# Design review: a nanobody against ribosomal protein uL4

The target is uL4, a protein of the large ribosomal subunit, from Bacillota. The sequence used here may cover just one domain.

Target sequence: MSSKVKSSEIIVLDQLQMAAPKTKEFAAILNNLKVDRKALVVTAAYEENVALSARNIPGVKFVVAEGINVLDVMVYDKLIITKDAVQKVEEVFA

Starting nanobody: QVQLQESGGGLVQAGGSLRLSCAKSGRTFDYLATGWFRQAPGKEREFVAAILSRSGRTNYADSVKGRFTILRDKGMNTAYLQMNSLEPEDTAVYYCAAGLGARGSRGLYKFWGQGTQVTVSS

Predicted structure:
Amino acid sequence: MSSKVKSSEIIVLDQLQMAAPKTKEFAAILNNLKVDRKALVVTAAYEENVALSARNIPGVKFVVAEGINVLDVMVYDKLIITKDAVQKVEEVFA
Amino acid sequence: QVQLQESGGGLVQAGGSLRLSCAKSGRTFDYLATGWFRQAPGKEREFVAAILSRSGRTNYADSVKGRFTILRDKGMNTAYLQMNSLEPEDTAVYYCAAGLGARGSRGLYKFWGQGTQVTVSS
């Protein structure tokens, strides 16, 4: 029906770490967070295992807070960001 | 459920003052910047003011500098826009928003209230 609500939101996590690059495990994390749309994943520092895990999931992009830009924020419906990354992003978008 | 709710709009004479409030529901907003935007009839929604969650740094549109002040309370669950020396050109629907950074780009703001009308009569 025409009453579906478009959702655009920011999900703030305490931390996001992976012991190894595993796309299935990362997809499960996103599913548990109820991520059902294009998502931008942001961490404070480069997280290789997260980046490698995310690159093969359609609609998901990984960036480090220092590399975030307005276009990515606008294009992606969901923003998944760690608490430390929010602080750095405030400096980028000050 | 309403996550951002504006209040305090109304009719005021030129030269008068109003204070708008934005109640924020949810812990996510503790980490986000709060902004005020406005939209006059037939115009695009434009930036008014913003305040960062942690540093408290502010930014204002040039058209309101010196007349408007963005404020927040302890705990950052309510933000205010103090509007002094109001002019008829300030007539608009005012929106509270939450997002990333103090820049006036609408694309950085992911959460929006429903708006409150401010009408300034001459």
């Amino acid at each position: 029906m025409s009453s579906k609500v478009k959702s655009s939101e920011i999900i703030v996590l305490d931390q996001l770490q992976m012991a190894a690059p595993k796309t299935k495990e990362f997809a499960a994390i996103l599913n548990n967070l109820k991520v059902d749309r294009k998502a931008l994943v942001v961490t404070a520092a480069y997280e290789e295992n997260v980046a490698l895990s995310a690159r093969n999931i359609p609609g998901v992009k990984f960036v480090v807070a220092e590399g975030i830009n307005v276009l990515d924020v606008m294009v992606y419906d969901k923003l998944i960001i760690t608490k430390d990354a929010v602080q750095k992003v405030e400096e980028v978008f000050a | 459920q309403v996550q951002l709710q504006e209040s305090g709009g109304g009719l005021v004479q030129a030269g008068g003052s109003l204070r708008l409030s934005c109640a924020k529901s949810g812990r996510t907003f503790d980490y986000l910047a709060t902004g005020w935007f406005r939209q006059a009839p037939g115009k695009e929604r434009e930036f008014v003011a913003a305040i960062l969650s942690r540093s408290g740094r502010t930014n204002y549109a040039d058209s309101v500098k010196g007349r408007f002040t963005i404020l927040r309370d302890k705990g950052m669950n309510t933000a205010y826009l103090q509007m002094n020396s109001l002019e008829p050109e300030d007539t608009a629907v005012y929106y509270c928003a939450a997002g990333l950074g103090a820049r006036g780009s609408r694309g950085l703001y992911k959460f929006w209230g429903q708006g409150t009308q401010v009408t300034v009569s001459s």

The site is largely hydrophobic. Target helices supply V70, V73, M74, V89 and F93, and strands add I10, V12 and L79, while K83, Q87 and E90 offer polar side chains. Numbering runs sequentially along each chain and follows no antibody scheme. All structures and outcomes here come from model predictions, not from experiments.

## CDR2 and CDR3 along the target helices

The first mutant combines S53H in CDR2 with G107S in CDR3, and is predicted to be severely damaging. In the starting design, binder S53 makes a backbone hydrogen bond to target E90, while binder G107 only grazes target V73 and M74. The mutant cannot be placed reliably, and the pair alone does not show which swap is responsible.

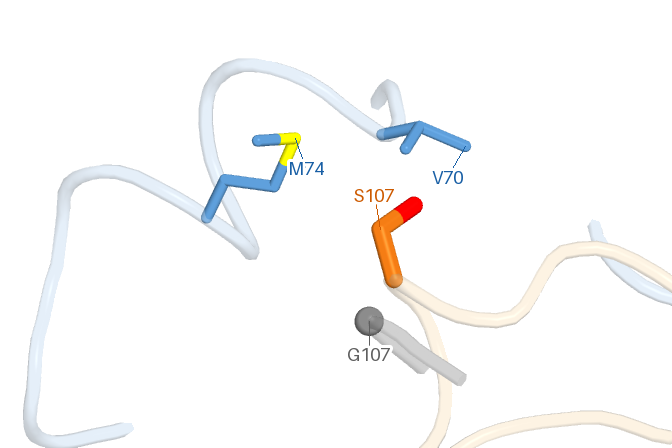
G107S beside target V70 and M74, with the old side chain in gray, the new one in orange and target residues in blue. Dashes in these pictures mark polar contacts in a single prediction; some don't hold up in repeat predictions, and the text doesn't count them.

Pairing R54N with G107I gives a predicted loss. Binder R54 originally rests against target Q87, which a shorter asparagine might not reach. With no dependable model of the complex and two swaps at once, the cause stays open.

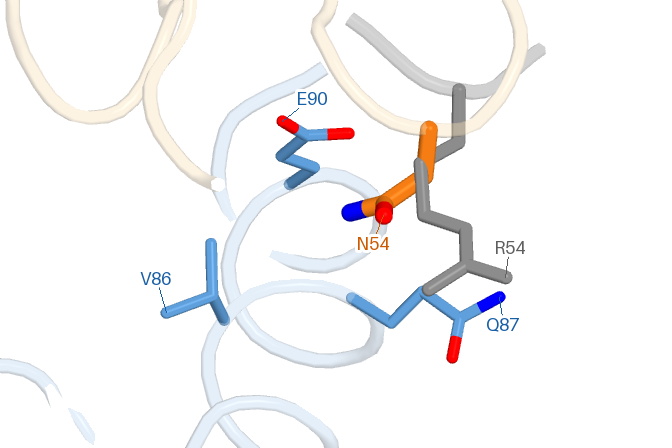
R54N with target V86, Q87 and E90.

L100F, in CDR3, is predicted to be damaging. Binder L100 sits among target I10, V73, L79, V89 and F93, and phenylalanine keeps those partners. Elsewhere, binder R103 loses its backbone hydrogen bond with target F93, and binder K110 and F111 lose their packing against target V73 and E9, respectively. The larger ring seems to fit at its neighbours' expense.

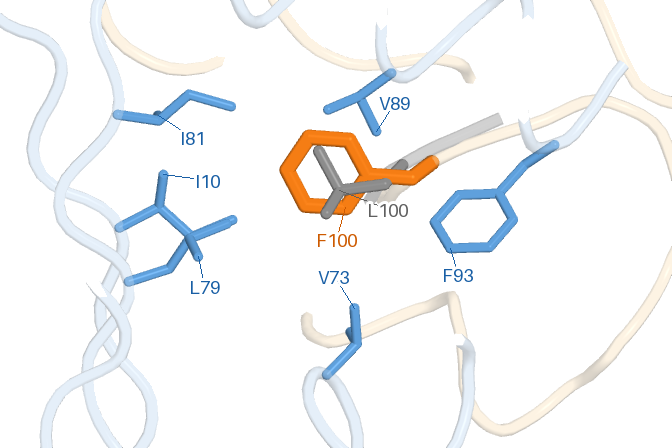
L100F among target I10, V73, L79, I81, V89 and F93.

S53H alone brings a large predicted loss. No reliable pose remains, so this swap is enough to do harm without G107S. A plausible reading is that the ring cannot fit where the binder backbone approaches target E90.

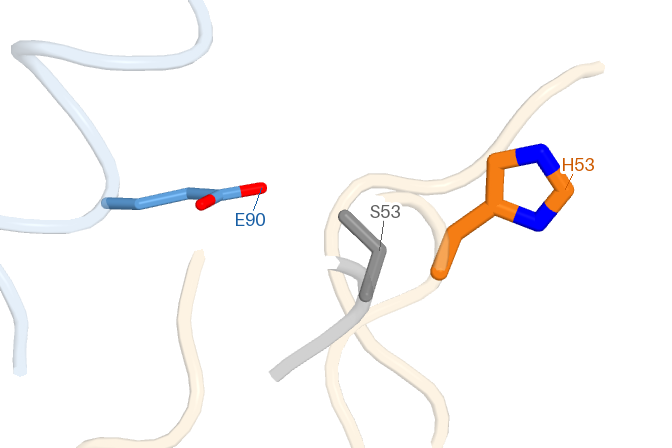
S53H beside target E90.

L100W is predicted to be strongly damaging. Leucine's hydrophobic contacts give way to an uncertain placement of the whole binder. Since tryptophan fares worse than phenylalanine, this pocket probably limits size, however hydrophobic the side chain.

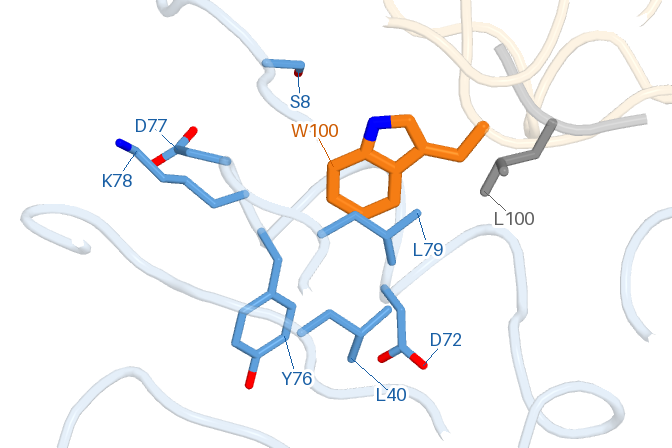
L100W with target S8, L40, D72, Y76, D77, K78 and L79.

Next door, G101M is a predicted loss. Binder G101 only brushes target F93, so methionine might seem to offer extra packing, yet no trustworthy pose emerges. The loop may depend on a backbone shape that glycine adopts most easily.

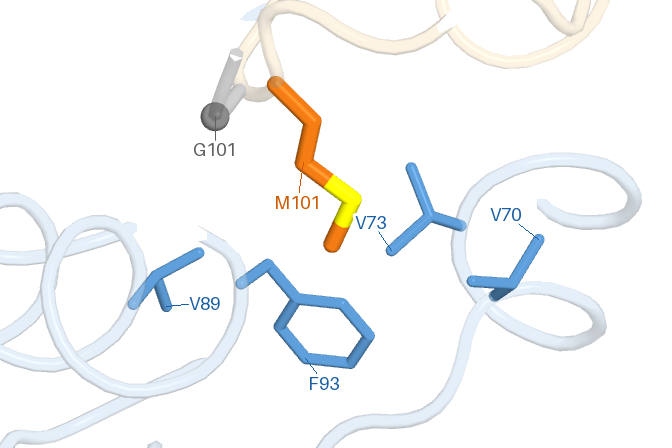
G101M with target V70, V73, V89 and F93.

S53A is predicted to be advantageous, and this mutant becomes the current lead. Alanine keeps the backbone hydrogen bond to target E90, and binder S55 gains one to the same residue. The serine hydroxyl appears dispensable. Together with the histidine result, this suggests that a small side chain lets CDR2 settle its backbone around the carboxylate.

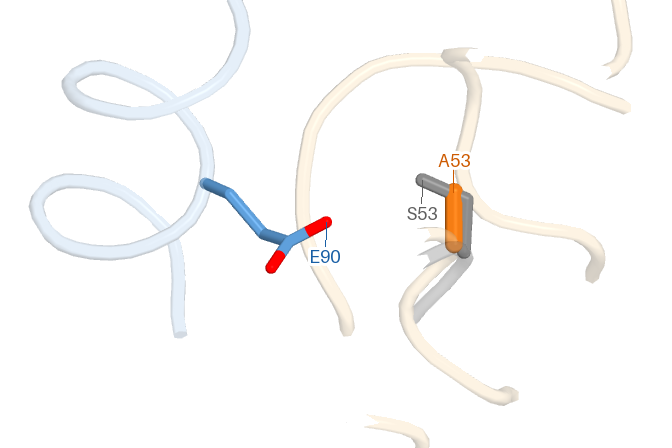
S53A beside target E90.

## The flanks of the hydrophobic patch

On the current lead, L108I with K110R produces a predicted loss. In CDR3, binder I108 keeps target V73 and F93 but loses V70. Binder R110 retains lysine's hydrogen bonds to the backbone of target V73 and Y76 and adds D77, while its packing shifts from target E9 and V73 to S8 and L79, with I10 retained.

Binder L100 also trades target V73 and F93 for I81 and V86, and binder S55 loses its bond to target E90. This wider rearrangement may outweigh the added contacts, though neither swap can be singled out.

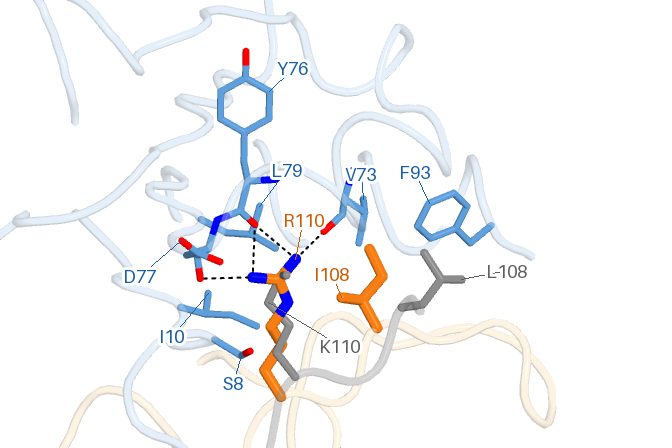
L108I and K110R with target S8, I10, V73, Y76, D77, L79 and F93.

Y31W in CDR1, together with R54K, is predicted to be heavily damaging. Tryptophan still lies against target V12 and K83 but lacks tyrosine's hydrogen bond to K83. Lysine keeps the backbone bond to target E90 while giving up arginine's packing and hydrogen bond with target Q87, and binder S55 loses its backbone bond too. The missing polar contacts may matter, but the two swaps are confounded.

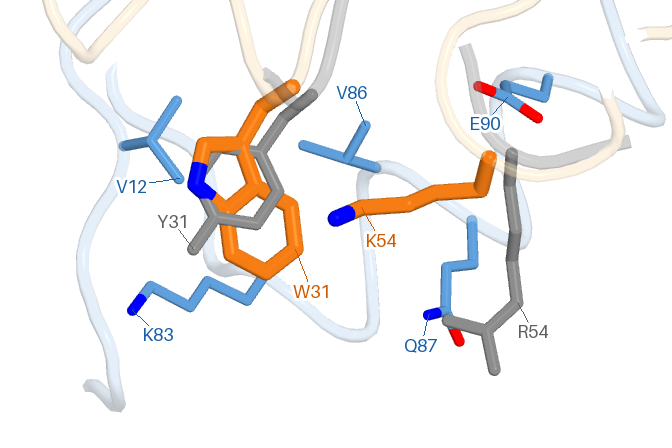
Y31W and R54K with target V12, K83, V86, Q87 and E90.

R54S is predicted to be tolerated, with no clear change, and is not kept. Serine preserves the backbone bond to target E90, although the contacts with target Q87 and the bond from binder S55 disappear. Those same losses occur in the previous mutant, which casts suspicion on Y31W without isolating it.

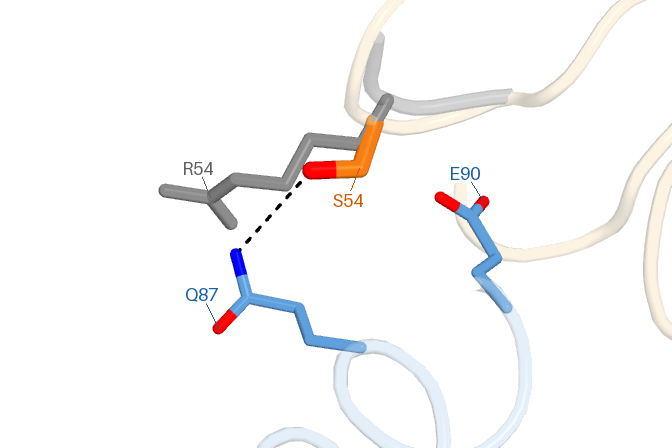
R54S beside target Q87 and E90.

G107Y comes out neutral in the prediction, so the current lead stands. Tyrosine packs against target M74, which glycine hardly reaches, while binder S55 again loses its bond to target E90. There appears to be room for bulk here, but no net reward.

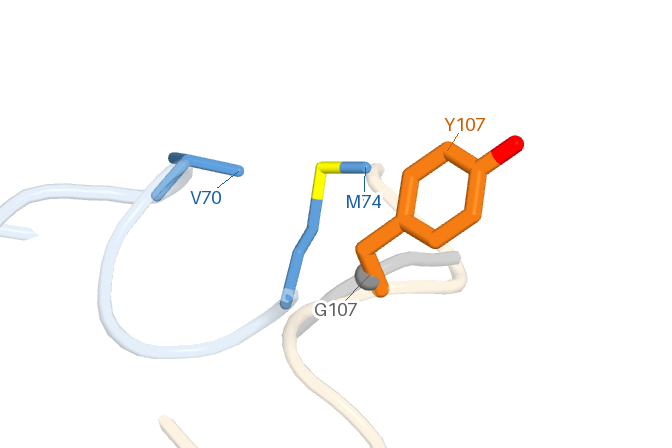
G107Y beside target V70 and M74.

Combining T28I in CDR1 with L52G in CDR2 yields a predicted gain, and both swaps join S53A in the current lead. Isoleucine packs against target I10 and V12, hydrophobic strand residues that threonine only skims. Glycine gives up leucine's packing on target E90 and A94, while binder S55 gains a further hydrogen bond to E90 and binder F111 leaves target E9. Better hydrophobic coverage, a less crowded CDR2, or both could explain the gain.

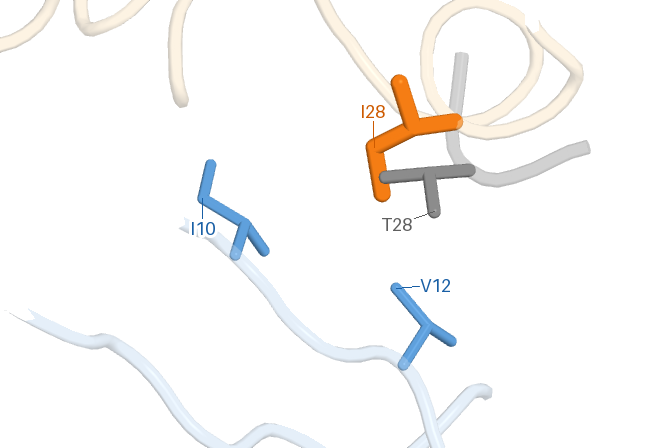
T28I beside target I10 and V12.

## CDR3 around target V73 and F93

G101D with G107S is a large predicted loss. Both binder glycines make only glancing contact, the first with target F93 and the second with target V73 and M74, and the mutant has no reliable pose. A charge beside an aromatic surface or reduced loop freedom could be the cause, but the swaps are not separated.

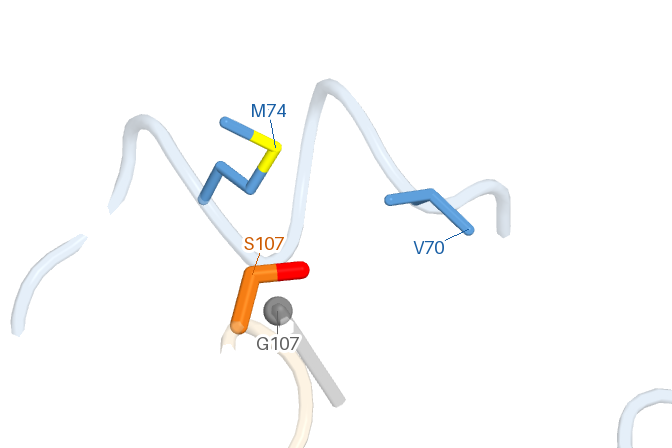
G107S beside target V70 and M74.

K110R by itself is predicted to be tolerated, leaving the current lead unchanged. Arginine keeps the bonds to the backbone of target V73 and Y76 and adds D77, but no longer packs against V73. Either long, positive side chain seems able to serve these backbone carbonyls.

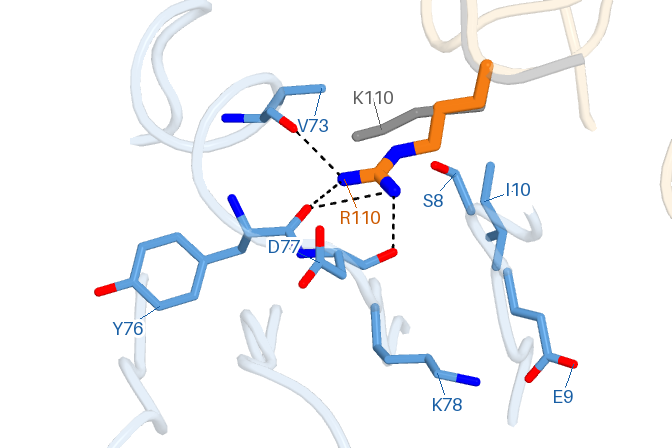
K110R with target S8, I10, V73, Y76, D77 and their neighbours.

For G101S, the prediction is a severe loss. Serine itself gains contacts, packing against target E90 and F93 and hydrogen bonding to the F93 backbone. However, binder R54 and S55 lose their backbone bonds to target E90, and binder Y31 loses contact with target V86. Even a small side chain here apparently disturbs how the other loops sit.

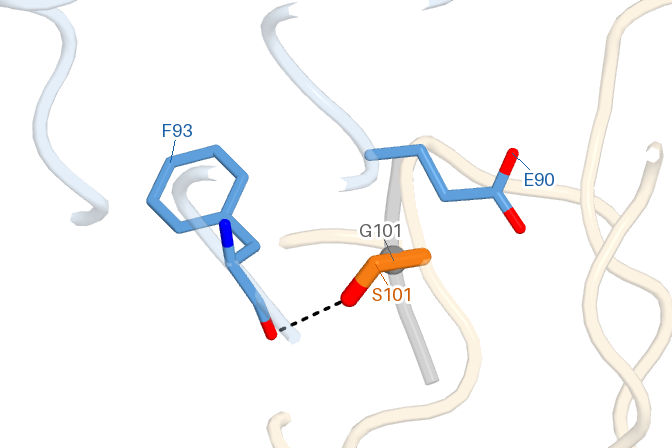
G101S beside target E90 and F93.

L108I alone is predicted to be advantageous and enters the current lead. Isoleucine keeps target V70 and F93 but lets go of V73. Binder R57 now reaches target A94, and binder K110 leaves target S8. The contacts do not clearly explain the gain. The same swap accompanies a loss when paired with K110R on an earlier lead, so its value probably depends on context.

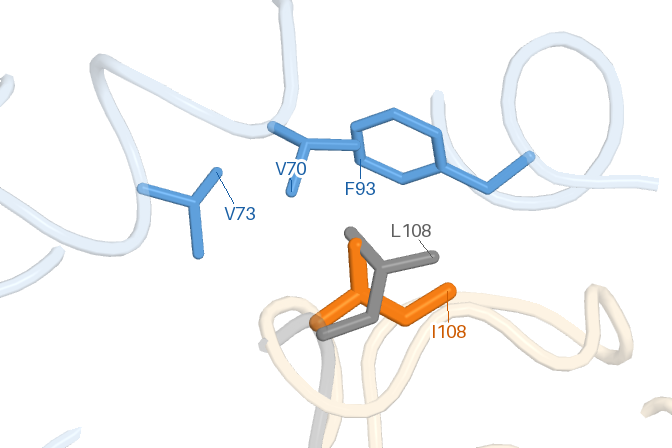
L108I with target V70, V73 and F93.

## Contacts at target Q87 and I10

Repeated on this lead, R54S is predicted to be tolerated, with no real change, and is not adopted. Serine replaces arginine's packing on target Q87 with a hydrogen bond and keeps the backbone bond to target E90, while binder R57 loses target A94. The backbone at this position seems to matter more than the arginine side chain.

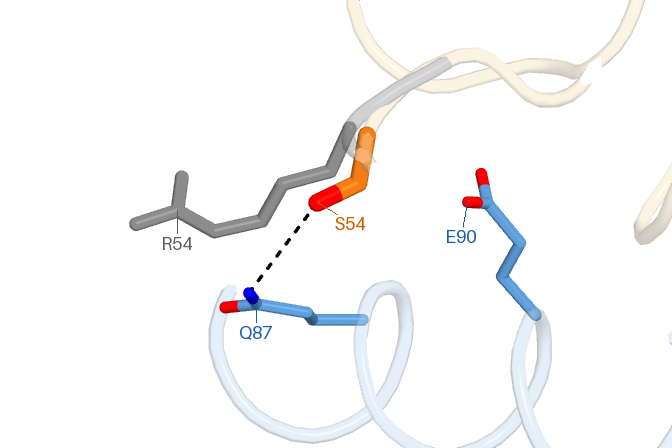
R54S with target Q87 and E90.

A large predicted loss follows from K110N. Binder K110 lies along target I10 and V73 and hydrogen bonds to the V73 backbone, whereas the mutant cannot be positioned with confidence. Asparagine is shorter and uncharged, so the tolerance of arginine suggests a need for reach, positive charge or both.

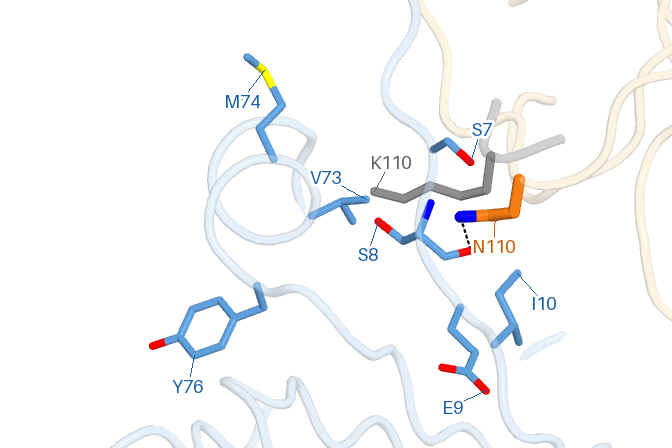
K110N with target S7, S8, E9, I10, V73, M74 and Y76.

L32R, in CDR1, is predicted to be highly damaging. Binder L32 rests on target I10, and the arginine mutant has no dependable pose. Placing a charge against this hydrophobic strand is a likely cost.

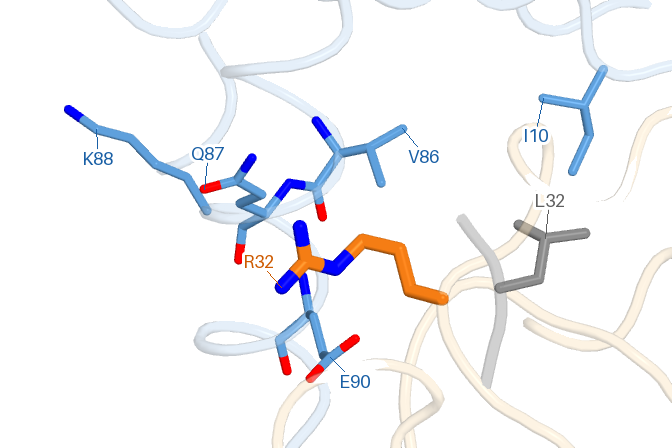
L32R laid onto the earlier design's pose, with target I10, V86, Q87, K88 and E90.

## The whole interface

The best design carries T28I, L52G, S53A and L108I, a large predicted gain over the start, and its interface is modelled with confidence.

Final nanobody: QVQLQESGGGLVQAGGSLRLSCAKSGRIFDYLATGWFRQAPGKEREFVAAIGARSGRTNYADSVKGRFTILRDKGMNTAYLQMNSLEPEDTAVYYCAAGLGARGSRGIYKFWGQGTQVTVSS

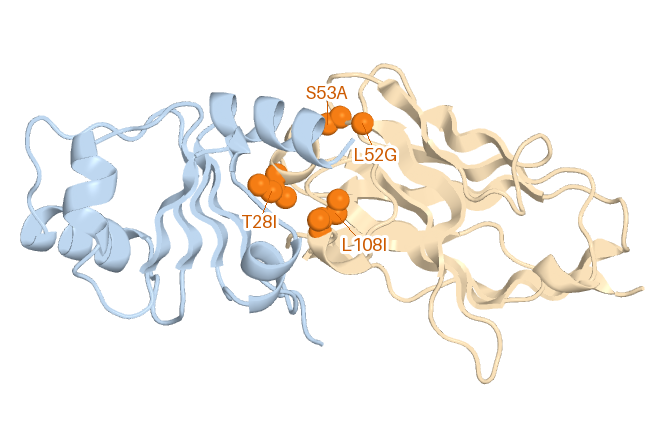
The final complex, with the target in pale blue, the binder in pale orange and side chains that differ from the start as orange spheres.

The predictions favor moderately sized aliphatic side chains on this target's hydrophobic face. Binder L100 sits against target V73, L79, V89 and F93, and binder I108 against target V70 and F93. Binder I28, L32 and F111 cover target I10, while binder Y31 lies on target V12 and K83.

The favored polar contacts rely heavily on backbone atoms. Binder A53, R54 and S55 hydrogen bond to target E90, with alanine preferred at 53 and serine acceptable at 54. Binder G52 is supported only in combination with I28. Binder A102 and R103 pair with the backbone of target F93, next to a glycine best kept at 101. Binder position 110 calls for lysine or arginine to reach the target backbone around V73.

The predictions disfavor aromatic rings at binder position 100, histidine at 53, each replacement tried at 101, asparagine at 110 and arginine at 32. They also argue against the pairs Y31W with R54K, R54N with G107I, and L108I with K110R. A swap that adds local contacts can still be a predicted loss, so check what it does to the hydrogen bonds at target E90 and F93.